The target was a DUF3024 domain-containing protein from Saprospirales.

Target sequence: MKSKDIQKGTTPEQAHELLYKYHEFIRPPEEIRNKLDIGYSFDGRYIEFFEIRPDWTDKTIIRHHPYAKIRYVKAHGVWRLFWRRASGKWETYKPFPESSDLGDLLEVIDEDSYGCFKG

Starting nanobody, numbered sequentially along its chain: QVQLQESGGGLVQAGGSLRLSCAVSGITFSSYHMYWYRQAPGKQRELVAIIYYDGGTNYADSAKGRFTISRDNTKNTVYLQMDNLKPEDTAVYYCNAWGRYRVYWGQGTQVTVSS

Co-folded model of the target and the binder:
């Protein structure tokens, strides 16, 4: 087995189940989901997390508020973490920019030490 | 350590008003949505209001038009102004900060509305 074929962290294939379980764990209680929910997308390379909530002036409009993005870099077997600035631009999360273990990045998002992910 | 401390509860006559406060420490308050819940004896805990970190709000049907949630990020405090109180509003009111991984609850403050 070649060293590059041995994954010590999370592969994109493994990420699907991890994200499903993580999402179920972080969702608010069902009774408030029409007022605040959490969603994500994963296309095999990019993970994006977002809040789902009604526009507070027109409740018929449902808004997505992205708060974290994670990119898989296949060449290095790592996931890279980005946060969304007030301008809407994505920026590398410099305090903990990457890990081969996707779970590490999910913990960083949840700890939200600098308020970048709106905890 | 995170602390949520409610205050402002008490006994009030029907039609009266109360203002609840919840002082928060130990988190980056300006980054959290804040919630008020209540639980009457023998009933399930229910959501009353949400104030999002950007200042938007949402209310349970029972609270609409009578209750106003607000926040002061300089004081790390969330408020619930309750007007035109009814005996049905009698409950313990809980302040809540709900993160994606972490849930913080206050100890609650009793509101009793007499007829």
């Amino acid at each position: 087995m070649k060293s590059k074929d041995i994954q010590k962290g999370t592969t994109p294939e493994q990420a699907h189940e991890l994200l499903y379980k993580y999402h179920e764990f972080i969702r608010p209680p069902e009774e408030i989901r029409n007022k605040l929910d959490i969603g994500y997308s994963f296309d095999g390379r990019y993970i994006e997390f977002f809040e789902i909530r009604p526009d507070w002036t027109d409740k018929t409009i449902i808004r997505h508020h992205p708060y974290a993005k994670i990119r898989y870099v296949k060449a290095h077997g790592v996931w890279r973490l980005f946060w969304r600035r007030a301008s809407g631009k994505w920026e590398t999360y410099k305090p903990f920019p990457e890990s081969s273990d996707l779970g590490d990045l999910l913990e960083v998002i949840d700890e939200d030490s600098y308020g970048c992910f709106k905890g | 350590q995170v602390q949520l401390q409610e205050s402002g509860g008490g006994l009030v006559q029907a039609g009266g008003s109360l203002r609840l406060s919840c002082a928060v420490s130990g988190i980056t308050f300006s980054s959290y949505h804040m919630y008020w819940y209540r639980q009457a004896p023998g009933k399930q805990r229910e959501l009353v209001a949400i104030i999002y970190y950007d200042g938007g709000t949402n209310y349970a049907d029972s609270a609409k038009g009578r209750f106003t949630i607000s926040r002061d990020n300089t004081k790390n405090t969330v408020y619930l102004q309750m007007d035109n109180l009814k005996p049905e509003d009698t409950a313990v009111y809980y302040c809540n900060a709900w993160g994606r991984y972490r849930v913080y609850w206050g100890q609650g403050t009793q509101v009793t509305v007499s007829s």

All structures were predicted, and every effect on binding was judged from those models rather than measured.

The first round tested Arg100→Ser in the binder's CDR3. The arginine lay against target Ile26 and Tyr67, formed a salt bridge with Glu51, and hydrogen-bonded to Tyr67 and the backbone from Phe117 to Gly119. The variant underperformed the starting design, the initial reference, in silico. Serine made only a hydrogen bond to target Lys118, probably being too short to span the site.

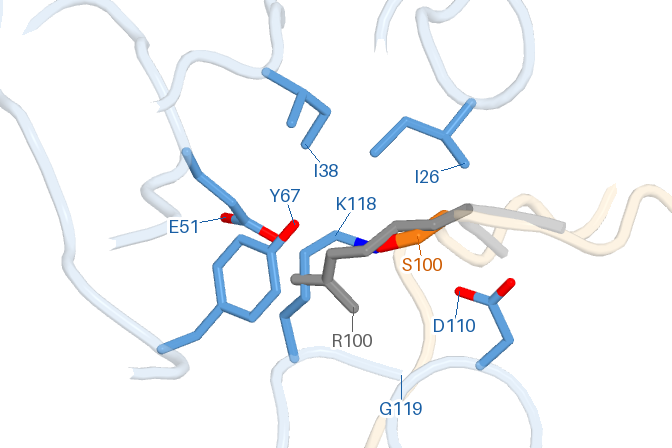
Arg100→Ser near target Glu51, Tyr67 and Lys118, with the old side chain gray, the new one orange and target residues blue. Each close-up shows one of several predicted models, with close polar atoms joined by dashes; some don't hold up in repeat predictions, and the text doesn't count them.

Next came Tyr53→Glu in CDR2, where the binder's ring rested on target Lys118. Computed binding went down. Glutamate formed salt bridges with target Arg53 and Lys118 but also sat near target Glu51, and repulsion between the acids may have outweighed the gains.

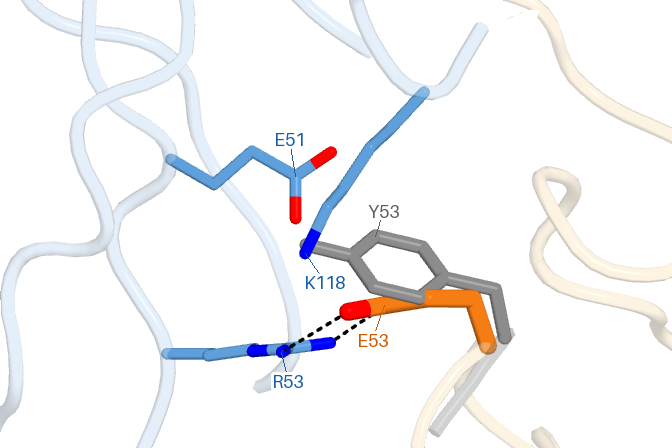
Tyr53→Glu with target Glu51, Arg53 and Lys118.

The neighboring edit, Asp54→Phe, replaced a binder residue that formed a salt bridge with target Arg53. This design scored below the reference. The ring packed against target Arg53 and Trp56, which apparently did not compensate for the lost charge pair.

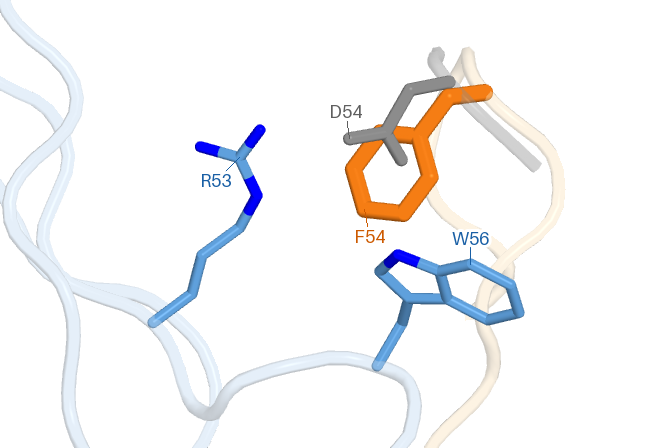
Asp54→Phe with target Arg53 and Trp56.

Further along CDR2, Gly56→Asp added a side chain where the binder had only grazed target Trp56. Computed binding went up, and the variant became the reference. Aspartate lay against Trp56 and formed salt bridges with target Arg53 and Lys59, so an acid seemed well matched to this basic patch.

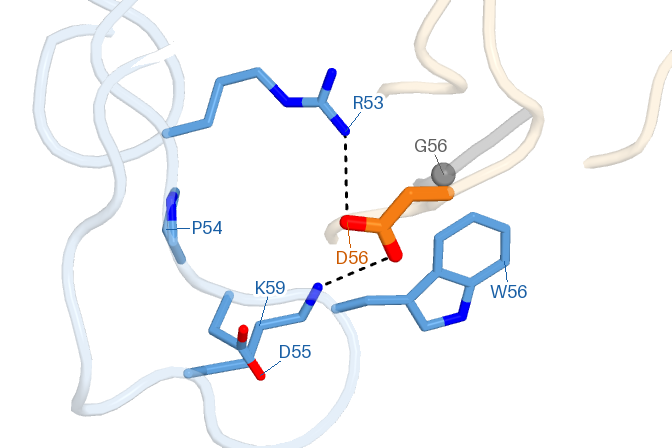
Gly56→Asp with target Arg53, Trp56 and Lys59.

Asp56→Leu then exchanged that acid, partner to target Arg53 and Lys59, for a nonpolar residue of similar size. The result was expected to be a much weaker binder. Leucine still touched target Trp56 but made neither salt bridge, suggesting that charge mattered here more than filling space.

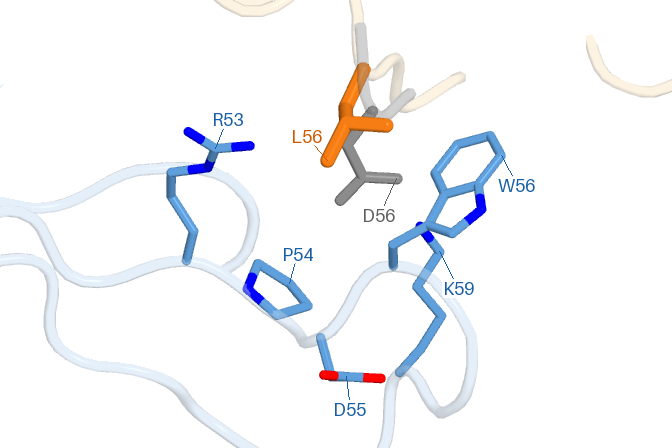
Asp56→Leu with target Arg53, Trp56 and Lys59.

In CDR1, Tyr35→Ile replaced a binder ring that only brushed target Ile32 and Leu36. The variant outperformed the reference in silico and took its place. Isoleucine itself hardly reached Ile32, but other binder residues gained contacts: Tyr37 with target Ile32, Ile50 with Leu36 (in place of Lys35), and Trp98 with Ile38. The smaller side chain may have let these neighbors settle onto the target's hydrophobic surface.

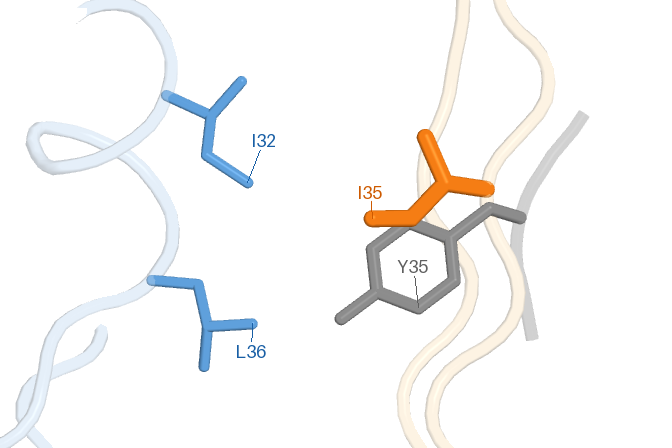
Tyr35→Ile with target Ile32 and Leu36.

The following round, Asp56→Arg, reversed the charge of the binder residue that paired with target Arg53 and Lys59. Computed binding fell. Arginine retained only the packing on target Trp56, while binder Asp54 lost its salt bridge to Arg53 and binder Thr57 its backbone hydrogen bond to Lys59. Like leucine, it probably suffered from being unable to pair with the basic patch.

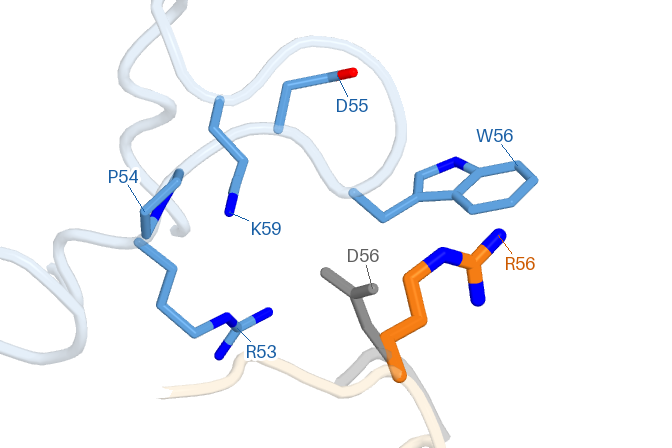
Asp56→Arg with target Arg53, Trp56 and Lys59.

Gly99→Ala added a methyl group to a CDR3 residue in marginal contact with target Gly119. The design scored level with the reference, which was retained. Alanine's contact was just as faint, so the methyl apparently had little to offer.

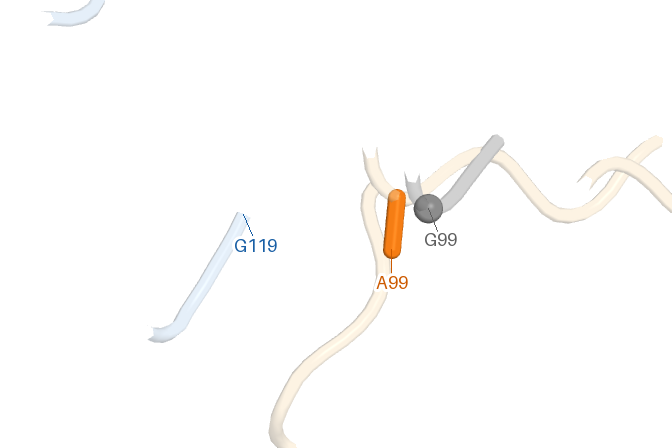
Gly99→Ala with target Gly119.

Beside it, Trp98→Glu replaced the binder's large ring lying on target Pro28, Leu36 and Ile38. The variant underperformed badly in silico. Its position on the target could not be predicted reliably, so no new contacts could be assigned. Removing a broad nonpolar surface and presenting a charge to hydrophobic residues were both plausible causes.

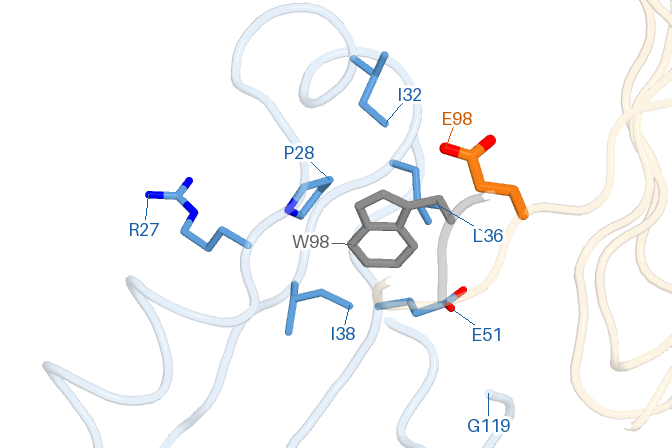
Trp98→Glu with target Pro28, Leu36 and Ile38.

Gly99→Arg put a long, basic side chain at the binder position that skimmed target Gly119. Computed binding was essentially unchanged, and the glycine stayed. The arginine only grazed target Asp110, Glu111 and Asp112, while binder Arg100 lost its salt bridge to Glu51 and shifted its backbone hydrogen bonding. Merely lying near acids seemed to bring no net benefit.

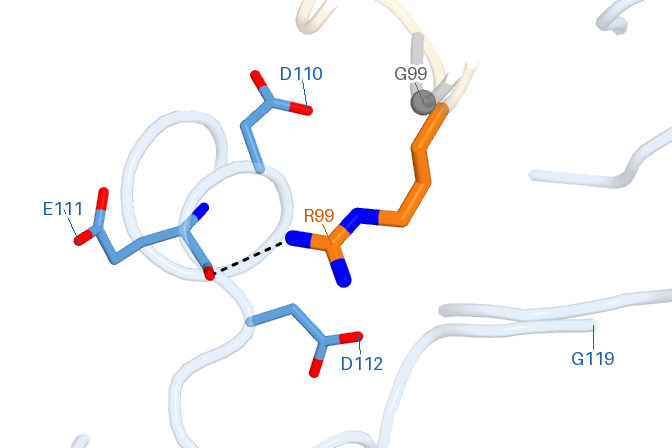
Gly99→Arg with target Asp110, Glu111, Asp112 and Gly119.

Back in CDR1, His33→Lys altered a binder residue that packed on target Leu36 and Glu51 and hydrogen-bonded to the latter. The variant performed about as well as the reference in silico and was not adopted. Lysine kept the packing, formed a salt bridge with Glu51 and bonded to the backbone of target Lys118. However, binder Arg100 lost its own bridge to Glu51, and binder Asp56 its bridge to Lys59, so gains and losses may have cancelled.

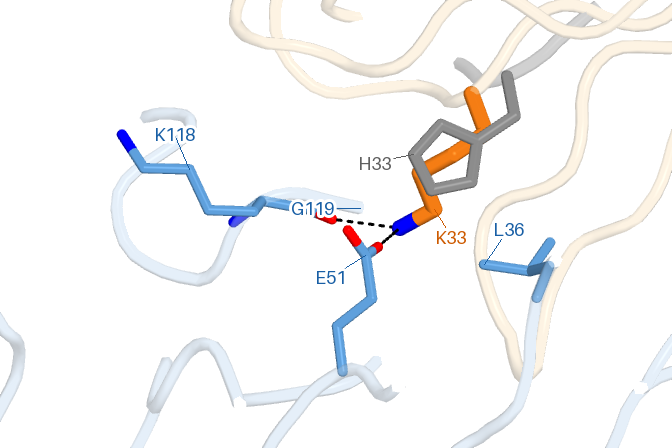
His33→Lys with target Leu36, Glu51 and Lys118.

Tyr52→Glu removed a CDR2 ring that packed on target Leu36 and Arg53 and hydrogen-bonded to the backbone of Lys35. Computed binding dropped sharply. Glutamate touched only Arg53, without forming a salt bridge, and binder Asp56 lost its pairing with target Lys59. Either the ring or its hydroxyl might have been the important loss.

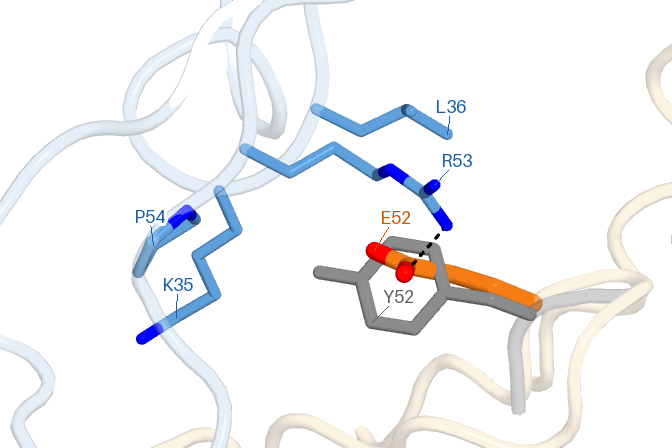
Tyr52→Glu with target Lys35, Leu36 and Arg53.

Tyr101→Gly stripped away a CDR3 side chain resting on target Tyr22, Phe25 and Asp110. The design scored about the same as the reference, which kept its tyrosine. Glycine made only glancing contact with target Phe25 and Ile26. The ring's packing apparently contributed little, though the contacts did not show why.

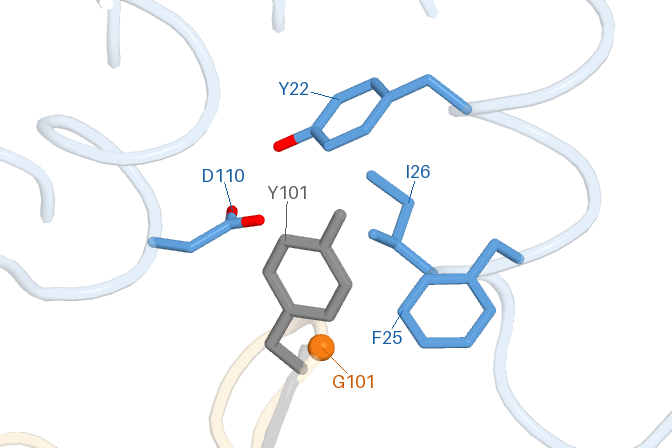
Tyr101→Gly with target Tyr22, Phe25, Ile26 and Asp110.

Tyr53→Arg revisited the binder ring that lay on target Lys118. This variant was expected to be a stronger binder and became the reference. Arginine preserved that packing, added a hydrogen bond to the Lys118 backbone and formed a salt bridge with target Glu51. Together with the glutamate result, this suggested that Glu51 set the charge preference here, despite the nearby lysine.

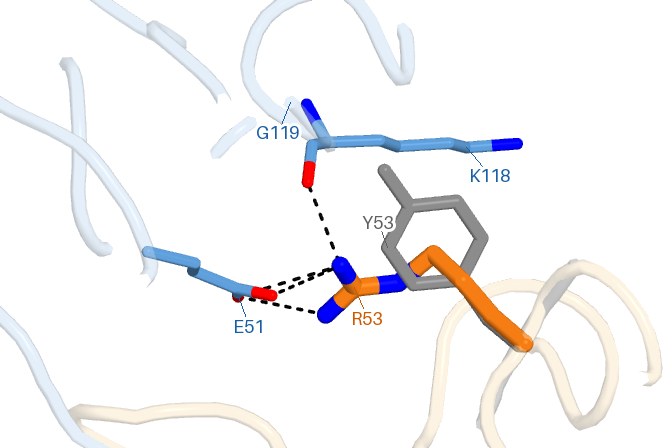
Tyr53→Arg with target Glu51, Lys118 and Gly119.

Tyr52→Phe deleted just the hydroxyl from a binder residue that bonded to the backbone of target Lys35 and leaned on target Arg53. Computed binding held steady, and the reference remained. Phenylalanine lacked the hydrogen bond but packed on target Leu36 and Arg53, which pointed to the ring as the more valuable part.

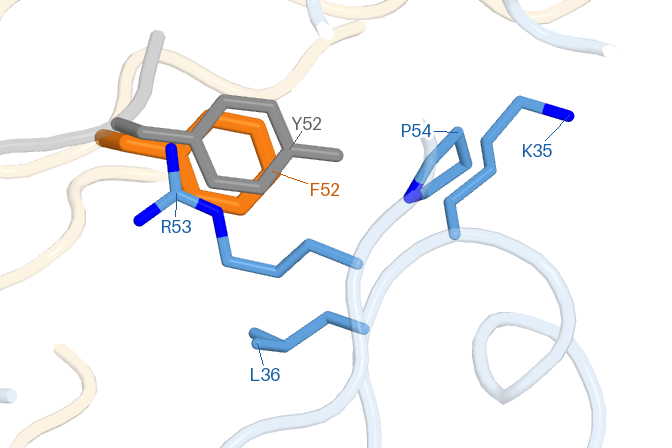
Tyr52→Phe with target Lys35, Leu36 and Arg53.

Ile35→Trp enlarged a binder residue that scarcely touched target Ile32. The variant scored below the reference. Tryptophan packed on target Pro29 and Ile32, and binder Tyr37 gained a hydrogen bond to Glu31, but binder Arg102 lost its salt bridge with Glu111. As with the original tyrosine, a bulky ring here may have hindered the fit elsewhere.

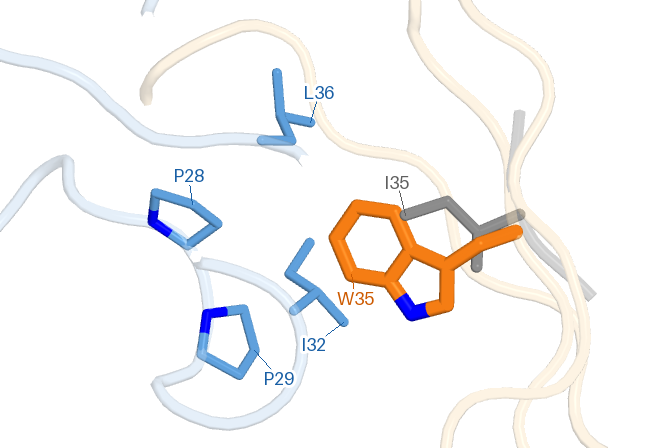
Ile35→Trp with target Pro29, Ile32 and Leu36.

Arg100→Ser was then tested in the current reference, where the binder's arginine packed on target Ile38 and Tyr67, paired with Glu51 and bonded to the backbone of Phe117 and Lys118. Computed binding went down steeply. Serine only brushed target Ile26, and the salt bridge from binder Arg102 to Glu111 also vanished. The new arginine at binder position 53 apparently could not stand in for Arg100.

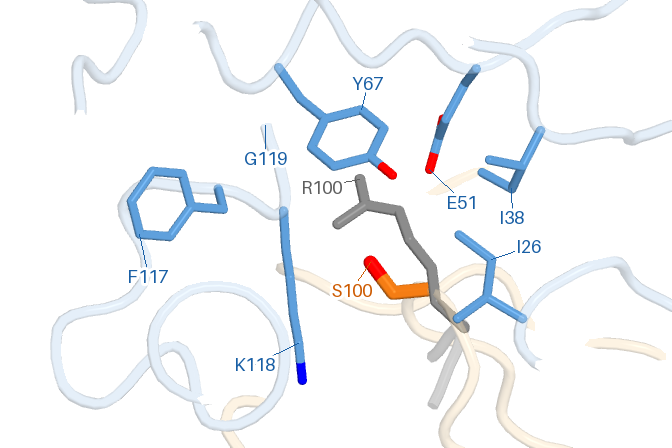
Arg100→Ser with target Ile26, Ile38, Glu51, Tyr67, Phe117 and Lys118.

Tyr52→Arg placed a positive charge where the binder's tyrosine contacted target Arg53 and the Lys35 backbone. The design was expected to be a far weaker binder. The new side chain lay against the like-charged target Arg53, which lost its salt bridges to binder Asp54 and Asp56. Repulsion probably compounded the loss of the ring, since neither charged replacement had matched phenylalanine.

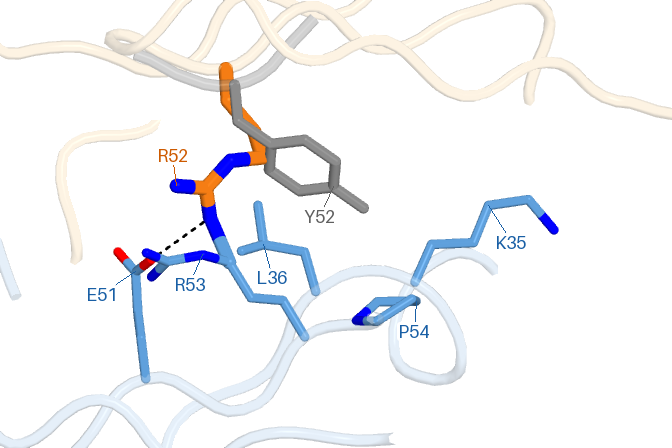
Tyr52→Arg with target Lys35, Leu36, Glu51 and Arg53.

In CDR1, Ser31→Leu replaced a binder residue hydrogen-bonded to target Lys118. The variant was on a par with the reference in silico and was not kept. Leucine packed against target Gly115 instead, apparently trading one modest contact for another.

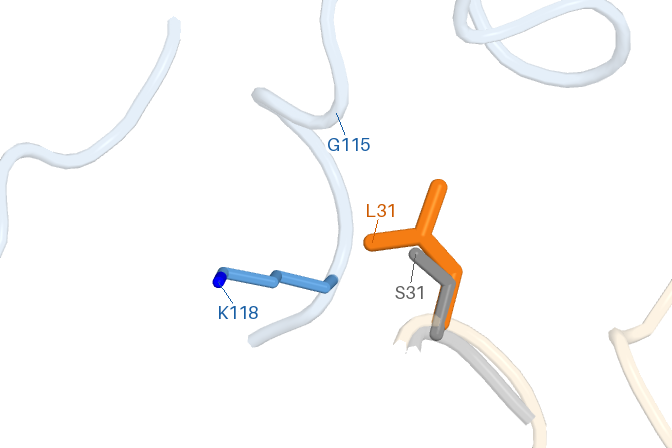
Ser31→Leu with target Gly115 and Lys118.

The best design overall carried Tyr35→Ile, Tyr53→Arg and Gly56→Asp. It far outperformed the starting nanobody in silico, and its interface was predicted with confidence.

Final sequence: QVQLQESGGGLVQAGGSLRLSCAVSGITFSSYHMIWYRQAPGKQRELVAIIYRDGDTNYADSAKGRFTISRDNTKNTVYLQMDNLKPEDTAVYYCNAWGRYRVYWGQGTQVTVSS

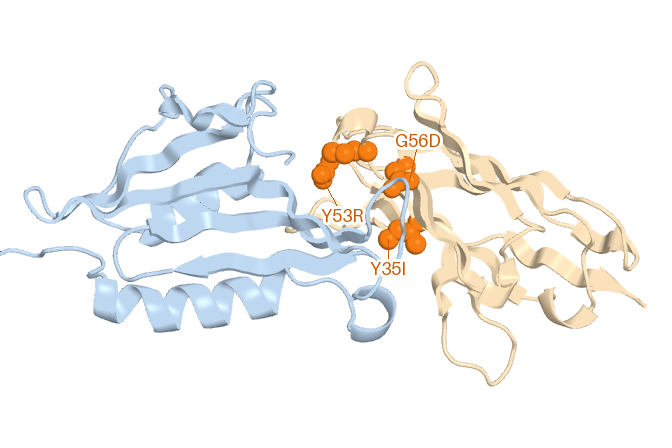
The whole final complex, with the target pale blue, the binder pale orange and side chains that differ from the start as orange spheres.

For this target, the predictions favored a binder with aromatic packing and carefully placed charges. Binder Trp98 covered the hydrophobic surface of target Pro28, Leu36 and Ile38, and an aromatic ring at binder position 52, either tyrosine or phenylalanine, lay against target Arg53. Arginines at binder positions 53 and 100 reached target Glu51 and the backbone around Lys118. Aspartates at binder positions 54 and 56 answered the basic patch of target Arg53 and Lys59. At binder position 35, isoleucine was preferred to a large ring, while positions 31, 33, 99 and 101 accepted the replacements tried with little computed effect.

The predictions argued against a charge at binder position 52, an acid at 53 or 98, a short side chain at 100, and giving up the acid at 54 or 56. New contacts alone were a poor guide: the favored edits suited the local charge or left room for neighbors, while preserving the main interactions around them.